# Designing a minibinder for a Chitinophaga WD40 protein

The target is a WD40 repeat domain-containing protein from Chitinophaga.

Target sequence: MILSLHSSIEFPEIPSASGIEYHNGLFYIAGDDACCIYCLDDDFALVSVTPIPGPDQYRIPKKEKKDWESLAIVGTEGNKALLLLGSGSRSPQRDYAAIWDFGQESPLIEDLGPFYRQLRNEGLTELNIEAATAFGTGILLGNRGHKEHPYNTLIHSSVTDIWKSPASIHYSQLILPEETTGFTGISGLAWWPERDWLFFTASSEDTANVYDDGAIGESRVGLIRNASAALLKDMVWPDEWIPLESISPVFFKKKIESICLRETGNTPELILVADNDDGSSHLFRLLMKI

Starting binder sequence: SDEEDRIDALARAMRPVFLALRKELAVLRDSVESEAGKAVYRALRQLADALEDAFNDELIRLFYRAHRRRRRDRRRRRRRRRR

Predicted starting complex, target first:
Amino acid sequence: MILSLHSSIEFPEIPSASGIEYHNGLFYIAGDDACCIYCLDDDFALVSVTPIPGPDQYRIPKKEKKDWESLAIVGTEGNKALLLLGSGSRSPQRDYAAIWDFGQESPLIEDLGPFYRQLRNEGLTELNIEAATAFGTGILLGNRGHKEHPYNTLIHSSVTDIWKSPASIHYSQLILPEETTGFTGISGLAWWPERDWLFFTASSEDTANVYDDGAIGESRVGLIRNASAALLKDMVWPDEWIPLESISPVFFKKKIESICLRETGNTPELILVADNDDGSSHLFRLLMKI
Amino acid sequence: SDEEDRIDALARAMRPVFLALRKELAVLRDSVESEAGKAVYRALRQLADALEDAFNDELIRLFYRAHRRRRRDRRRRRRRRRR
Repeated sequence: MILSLHSSIEFPEIPSASGIEYHNGLFYIAGDDACCIYCLDDDFALVSVTPIPGPDQYRIPKKEKKDWESLAIVGTEGNKALLLLGSGSRSPQRDYAAIWDFGQESPLIEDLGPFYRQLRNEGLTELNIEAATAFGTGILLGNRGHKEHPYNTLIHSSVTDIWKSPASIHYSQLILPEETTGFTGISGLAWWPERDWLFFTASSEDTANVYDDGAIGESRVGLIRNASAALLKDMVWPDEWIPLESISPVFFKKKIESICLRETGNTPELILVADNDDGSSHLFRLLMKI
Repeated sequence: SDEEDRIDALARAMRPVFLALRKELAVLRDSVESEAGKAVYRALRQLADALEDAFNDELIRLFYRAHRRRRRDRRRRRRRRRR
């Protein structure tokens, strides 16, 4: 596959985007304010802001706030919903989901405590869910490791309503191509069901100083073909692994936080979001040639 | 590749072993009452975590080696076809 940059767009109105999804000509974005869903139209104009129910996040210390780190579109034809997931990185405040049935006025909050407890008990002891996508009849989650436990795990649930009941879960370790020093972790997932292609984004930490954790590094797009069969395995390697700087210098030191697929005619566009240094959001539109 | 499939099969075979070990350590954690018993639990938990991490690191290394061999073999085939 060949990727090219169509455009990049800044949104000062959207605080530090952490997740994006696309449904029926609309984009839905979560930011680090944890309070709202920002909606763009298909021309990338902000058209609405929808509150997420919950206590006033401005009165809560930042590391005790909820974090909506991943989004997915779930459900059946004609009955779709937006799912927002907390990372699980701090319990219990990050063990929640918000689900917005598009036929309803506002999202509802659901408790992921039992589901995330199952994941932790099964080996994901430092849980950090940063990616989500619909996959098959269920949902695929991405758990991002870190320098001290450098494992990226794909978590396939057979059902989308993971807050309701125990699910059949399969774990695949995502093996990323060897890089220089530091850690590279998953940040976004997007499944293209018509071709059974799984796109993912990953970002590395800057390794110029081995003691300097959390520095902004380079970002990549990965592709897994025949994804439904590939994710039956316990270890998965990407078929394609593309440094975003190789597509455009605009990606220099940009940490990509999420990806979605924008529907077009035959080939979707890849839509990427990053957190800007100034606390605003940056959106990148990539064209794909097969 | 057959080598990548064998490494994957090893990962799959060992997953229930590590899960069973985690379950038994959780039973021990909930059963110990003395400070000495709690210290034994912490030592065993640390050893179990180190073993699982070492195993995963070795599987990743083997998988990288298998991938590099596959790339090298494709380059050799391309050179032979050019002759």

All structures and binding outcomes described here are computed rather than measured.

## Along the binder's two helices

Trial 1. What does the binder mutation R22F do?

Prediction: The variant is predicted to bind better. Arg22, in the binder's first helix, rests against target Gly123, whereas Phe22 covers both Glu122 and Gly123. A flat ring plausibly suits the backbone that glycine leaves exposed. Binder Arg29 and Arg45 also gain hydrogen bonds to target Asn121 and the Arg120 backbone, respectively, and binder Asp49 meets target Thr125. R22F is carried forward.

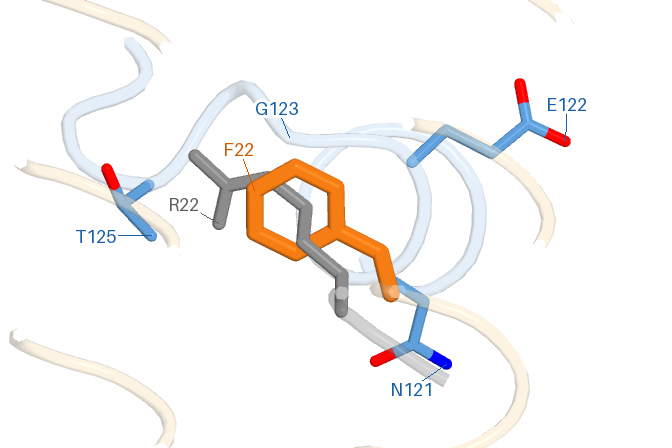
R22F beside target Asn121, Glu122, Gly123 and Thr125, with the old side chain gray, the new one orange and target residues blue. Throughout, dashed lines are the polar contacts of just the one model drawn; the discussion ignores those that don't recur across predictions.

Trial 2. How do L19A, D53A, Y64K and R76D fare together?

Prediction: They come out behind the best design so far. Binder Tyr64 lies against target Ile175, Leu176, Pro177 and Trp237 and hydrogen-bonds to the Leu176 backbone; lysine keeps only Ile175 and Trp237. Binder Ala53 loses the aspartate's hydrogen bond to target His149 and its packing against Tyr151. Binder Ala19 still touches target Glu122, and position 76 has no lasting contact either way. The thinner interface probably matters, but no single mutation can be blamed.

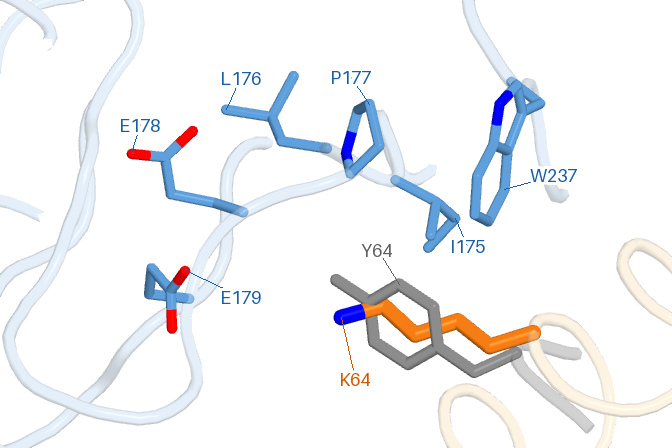
Y64K with target residues Ile175 to Glu179 and Trp237.

Trial 3. What follows from R12N with A26H?

Prediction: The pair is predicted to be severely damaging. Beforehand, binder Arg12 touches target Asp234, and binder Ala26 sits against target Asn121. The variant cannot be placed reliably on the target, so there are no new contacts to explain the result. Histidine might crowd a space that fits alanine, but that is conjecture.

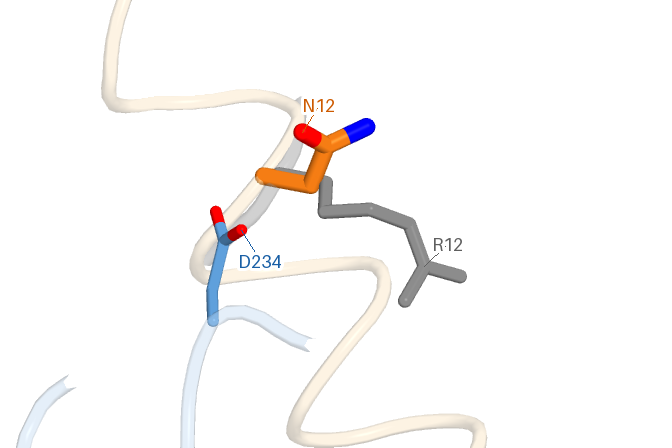
R12N next to target Asp234.

## The target surface from Asn121 to Thr125

Trial 4. What is the effect of F22L?

Prediction: This is a far poorer predicted binder. Where the binder's phenylalanine covers target Glu122 and Gly123, leucine only grazes Gly123. Binder Arg45 also loses its hydrogen bond to the target Arg120 backbone, and packing against target Thr125 and Tyr151 diminishes. Being hydrophobic is apparently not enough here; the ring's shape seems to count.

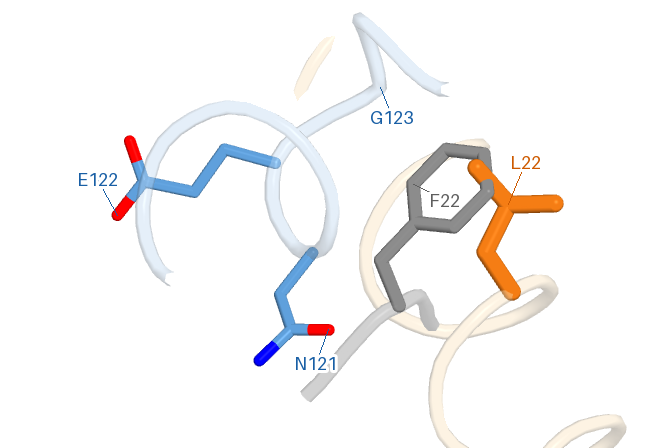
F22L alongside target Asn121, Glu122 and Gly123.

Trial 5. How does F22Y compare with the best design so far?

Prediction: It is predicted to bind worse. Tyrosine touches target Glu122 and Gly123 just as phenylalanine does, so the local contacts do not explain the difference. Elsewhere, binder Arg45 replaces Asp49 against target Thr125, and some packing with target Tyr151 and Leu176 disappears. The added hydroxyl may shift how the binder sits.

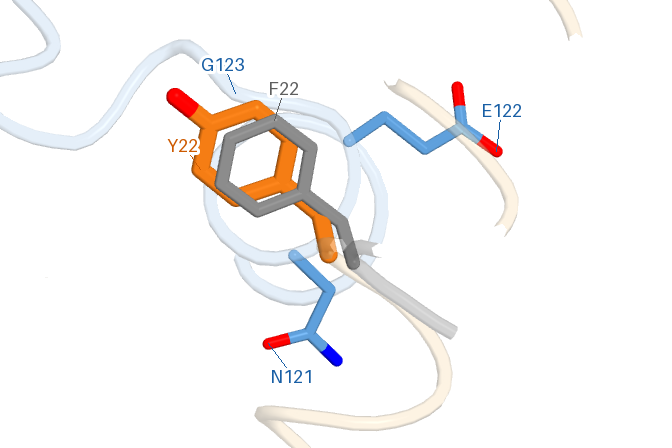
F22Y with target Asn121, Glu122 and Gly123.

Trial 6. What happens with D49S?

Prediction: The mutation is predicted to be harmful. Asp49, in the binder's second helix, leans on target Thr125, while serine makes no consistent contact. Binder Asp57 also stops packing against target Tyr151. Serine is probably too short to bridge the gap to Thr125.

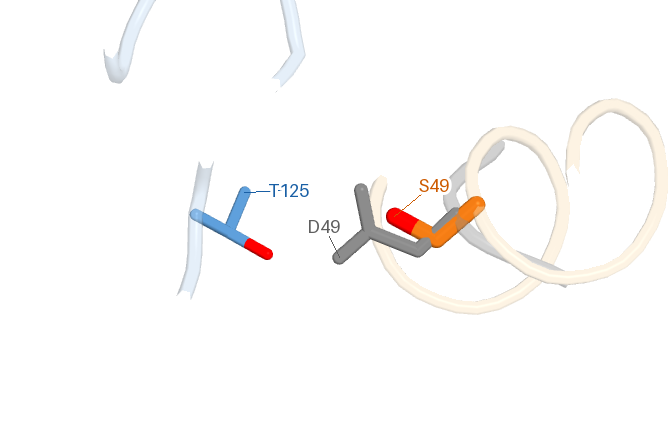
D49S near target Thr125.

## The target's Tyr151, Trp237 and their surroundings

Trial 7. What do D8N and N56L do as a pair?

Prediction: They come out ahead in the prediction. Binder Asp8 sits close to target Asp234, another negative charge. Asn8 removes that likely repulsion while keeping the hydrogen bonds to the target backbone at Asp234 and Met235. Binder Asn56 touches target Tyr151, and Leu56 offers that ring a nonpolar surface while also reaching Gln173. Either mutation could be responsible, and the gain comes despite a lost salt bridge between binder Asp5 and target Lys233. Both are carried forward.

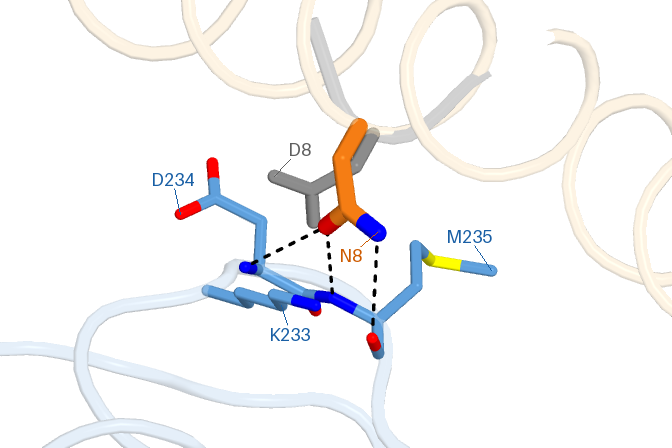
D8N beside target Lys233, Asp234 and Met235.

Trial 8. What results from F22N with L56Y?

Prediction: The result is a poorer predicted binder. Binder Asn22 keeps phenylalanine's contacts with target Glu122 and Gly123 and adds a hydrogen bond to the Glu122 backbone. Binder Tyr56 keeps leucine's contact with target Gln173 but leaves Tyr151. Hydrogen bonds to target Arg120 and Thr125 also vanish. A new salt bridge from binder Arg68 to target Glu178 apparently does not make up for these losses.

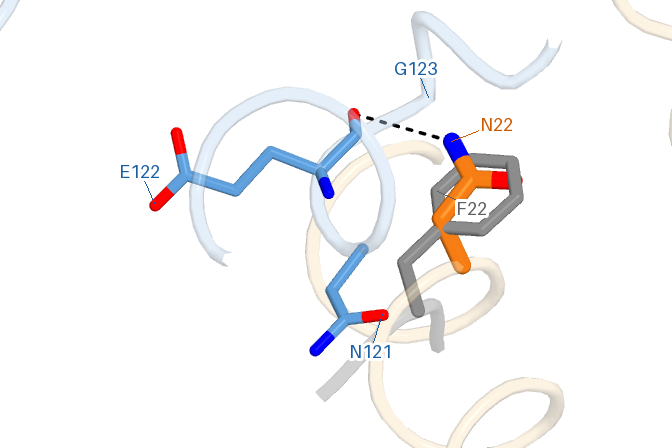
F22N next to target Asn121, Glu122 and Gly123.

Trial 9. How does the design respond to L19H and H67W?

Prediction: It is predicted to bind worse. Binder His67 both touches and hydrogen-bonds to target Trp237; tryptophan keeps the contact without the bond. Binder His19 meets target Glu122, as leucine does. The missing hydrogen bond is a plausible cause, though the two mutations are not separated.

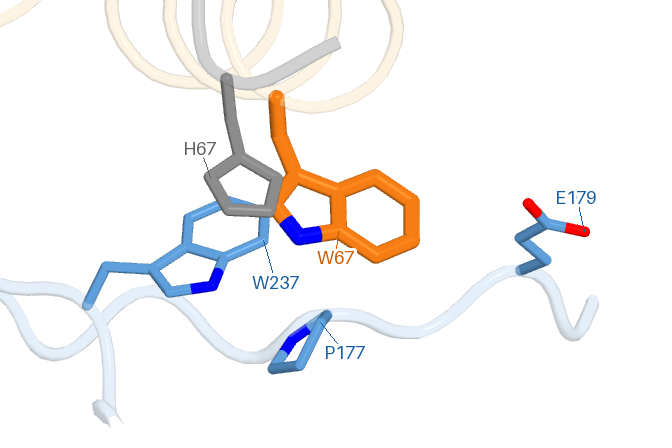
H67W with target Pro177, Glu179 and Trp237.

Trial 10. What is the combined effect of D49Q, L56M, F63Q and Y64W?

Prediction: The set is predicted to be very harmful. Binder position 49 gives up its hydrogen bond and packing with target Thr125 and meets His149 instead. Unlike tyrosine, binder Trp64 misses target Ile175 and Leu176, including the backbone hydrogen bond, although it reaches Glu178. Binder Met56 and Gln63 keep their predecessors' partners, but glutamine puts a polar amide against the target's nonpolar Ile175, Met235 and Trp237. Several costs may be adding up.

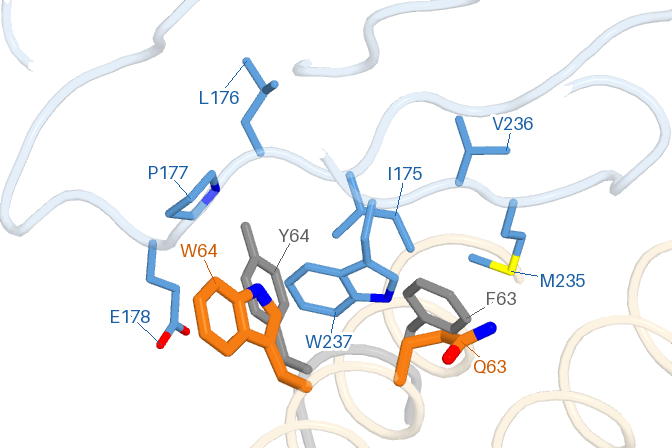
Y64W and F63Q among target residues Ile175 to Glu178 and Met235 to Trp237.

Trial 11. Where do R29K and F63Q leave the design?

Prediction: It comes out far behind. In the best design so far, binder Arg29 hydrogen-bonds to target Asn121, and binder Phe63 covers target Ile175, Met235 and Trp237. No dependable complex emerges for the variant, so its contacts are unknown. F63Q appears in both this trial and the previous one, which suggests that the ring matters without isolating its role.

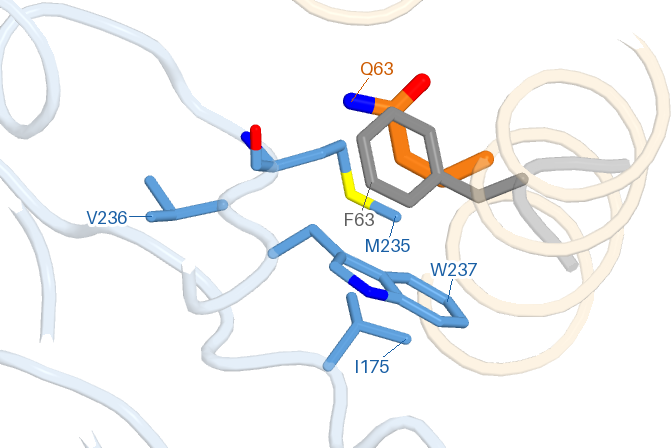
F63Q near target Ile175, Met235 and Trp237, with the variant superimposed on the earlier design's pose.

Trial 12. What comes of L19M, E52K, D53M and F63Y?

Prediction: Together they are predicted to be advantageous. Binder Tyr63 keeps phenylalanine's nonpolar partners and adds a hydrogen bond to the target Met235 backbone. Binder Lys52 hydrogen-bonds to the backbone of target Gly123, which glutamate only brushes. Binder Met53 trades aspartate's hydrogen bond to target His149 for packing and stays on Tyr151, while binder Met19 keeps leucine's contact with target Glu122. The new bonds to the backbone may help, but the credit belongs to the group. All four are carried forward.

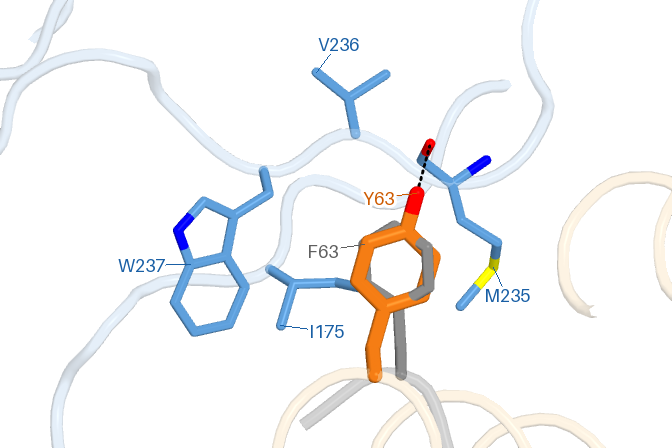
F63Y beside target Ile175, Met235, Val236 and Trp237.

Trial 13. What do A11Y and D57F bring?

Prediction: The variant is predicted to bind much worse. Binder Ala11 nestles against target Asp234 and Met235, and binder Asp57 touches and hydrogen-bonds to target Tyr151. With both replaced, the binder's placement is too uncertain to read contacts from. Tyrosine may be too bulky for position 11, and a phenylalanine side chain cannot supply aspartate's hydrogen bond.

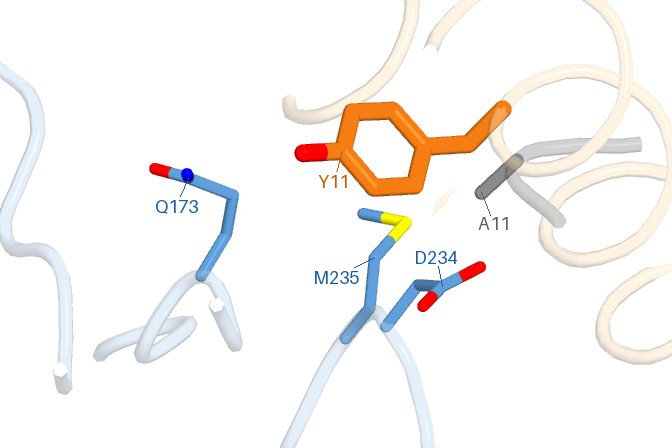
A11Y with target Gln173, Asp234 and Met235.

## The target's Arg117 helix and Pro177 loop

Trial 14. How do F22M, R45E, L56M and Y64W perform together?

Prediction: They make a far poorer predicted binder. Binder Met22 leaves phenylalanine's place on target Glu122 and Gly123 and only skims Asn121. Binder Glu45 loses arginine's hydrogen bonds to target Thr125 and the Arg120 backbone, consistent with a carboxylate being unable to donate them. Binder Trp64 keeps the bond to target Leu176 this time, but again exchanges Ile175 for Glu178. Position 56 keeps its partners. The lost contacts point toward positions 22 and 45, though neither is isolated.

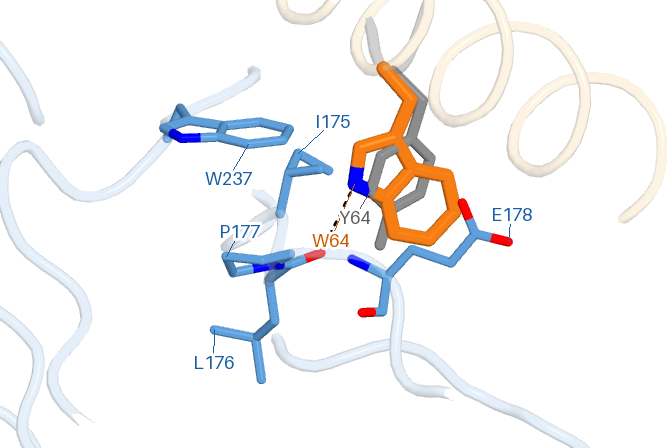
Y64W alongside target residues Ile175 to Glu178 and Trp237.

Trial 15. What does D30F do?

Prediction: It is predicted to be highly damaging. Binder Asp30 forms a salt bridge with target Arg117, and the variant has no trustworthy bound arrangement. Phenylalanine removes the complementary charge and adds bulk, either of which could matter. The aspartate may also offset repulsion between binder Arg29 and target Arg117.

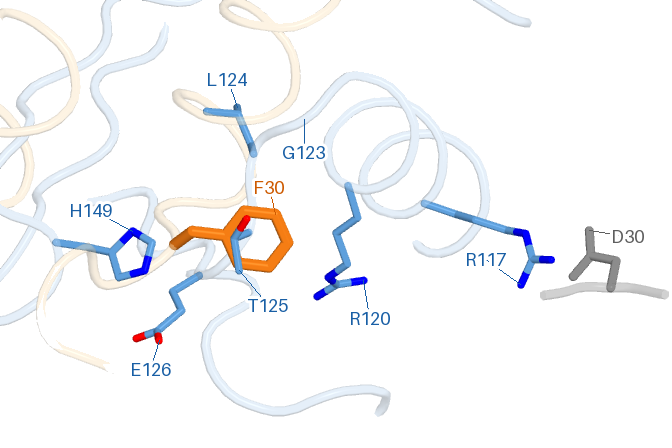
D30F near target Arg117, Arg120 and Thr125, with the variant superimposed on the earlier design's pose.

## The whole interface

The best design overall comes from trial 12 and is predicted to bind far better than the starting binder. It carries D8N, L19M, R22F, E52K, D53M, N56L and F63Y.

Final binder sequence: SDEEDRINALARAMRPVFMALFKELAVLRDSVESEAGKAVYRALRQLADALKMAFLDELIRLYYRAHRRRRRDRRRRRRRRRR

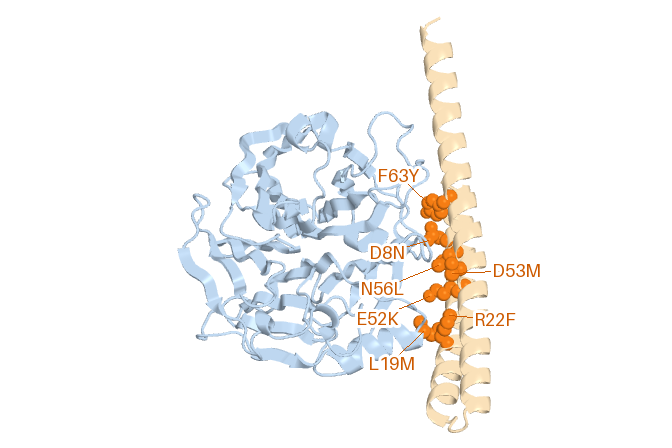
The final complex, with the target pale blue, the binder pale orange and side chains that differ from the start as orange spheres.

Along target residues Arg117 to Thr125, the predictions favor phenylalanine at binder position 22 and aspartates at 30 and 49. These preferences rest on single mutations and are the best supported. Binder Arg29, Arg45 and Lys52 add modelled hydrogen bonds in the same region.

Elsewhere the evidence comes from grouped mutations. Against target Ile175, Met235 and Trp237, the predictions favor binder Tyr63 and Tyr64, which combine aromatic packing with hydrogen bonds to the target backbone, along with His67. Around target Tyr151, they favor nonpolar binder Met53 and Leu56 beside a hydrogen-bonding Asp57. Near target Asp234, they favor a neutral amide at binder position 8.

The predictions argue against replacing binder Phe22, even with leucine or tyrosine, shortening Asp49 to serine, or swapping Asp30 for a bulky nonpolar residue. More tentatively, they disfavor large side chains at binder positions 11 and 26, an acid at 45, glutamine at 63, and lysine or tryptophan at 64.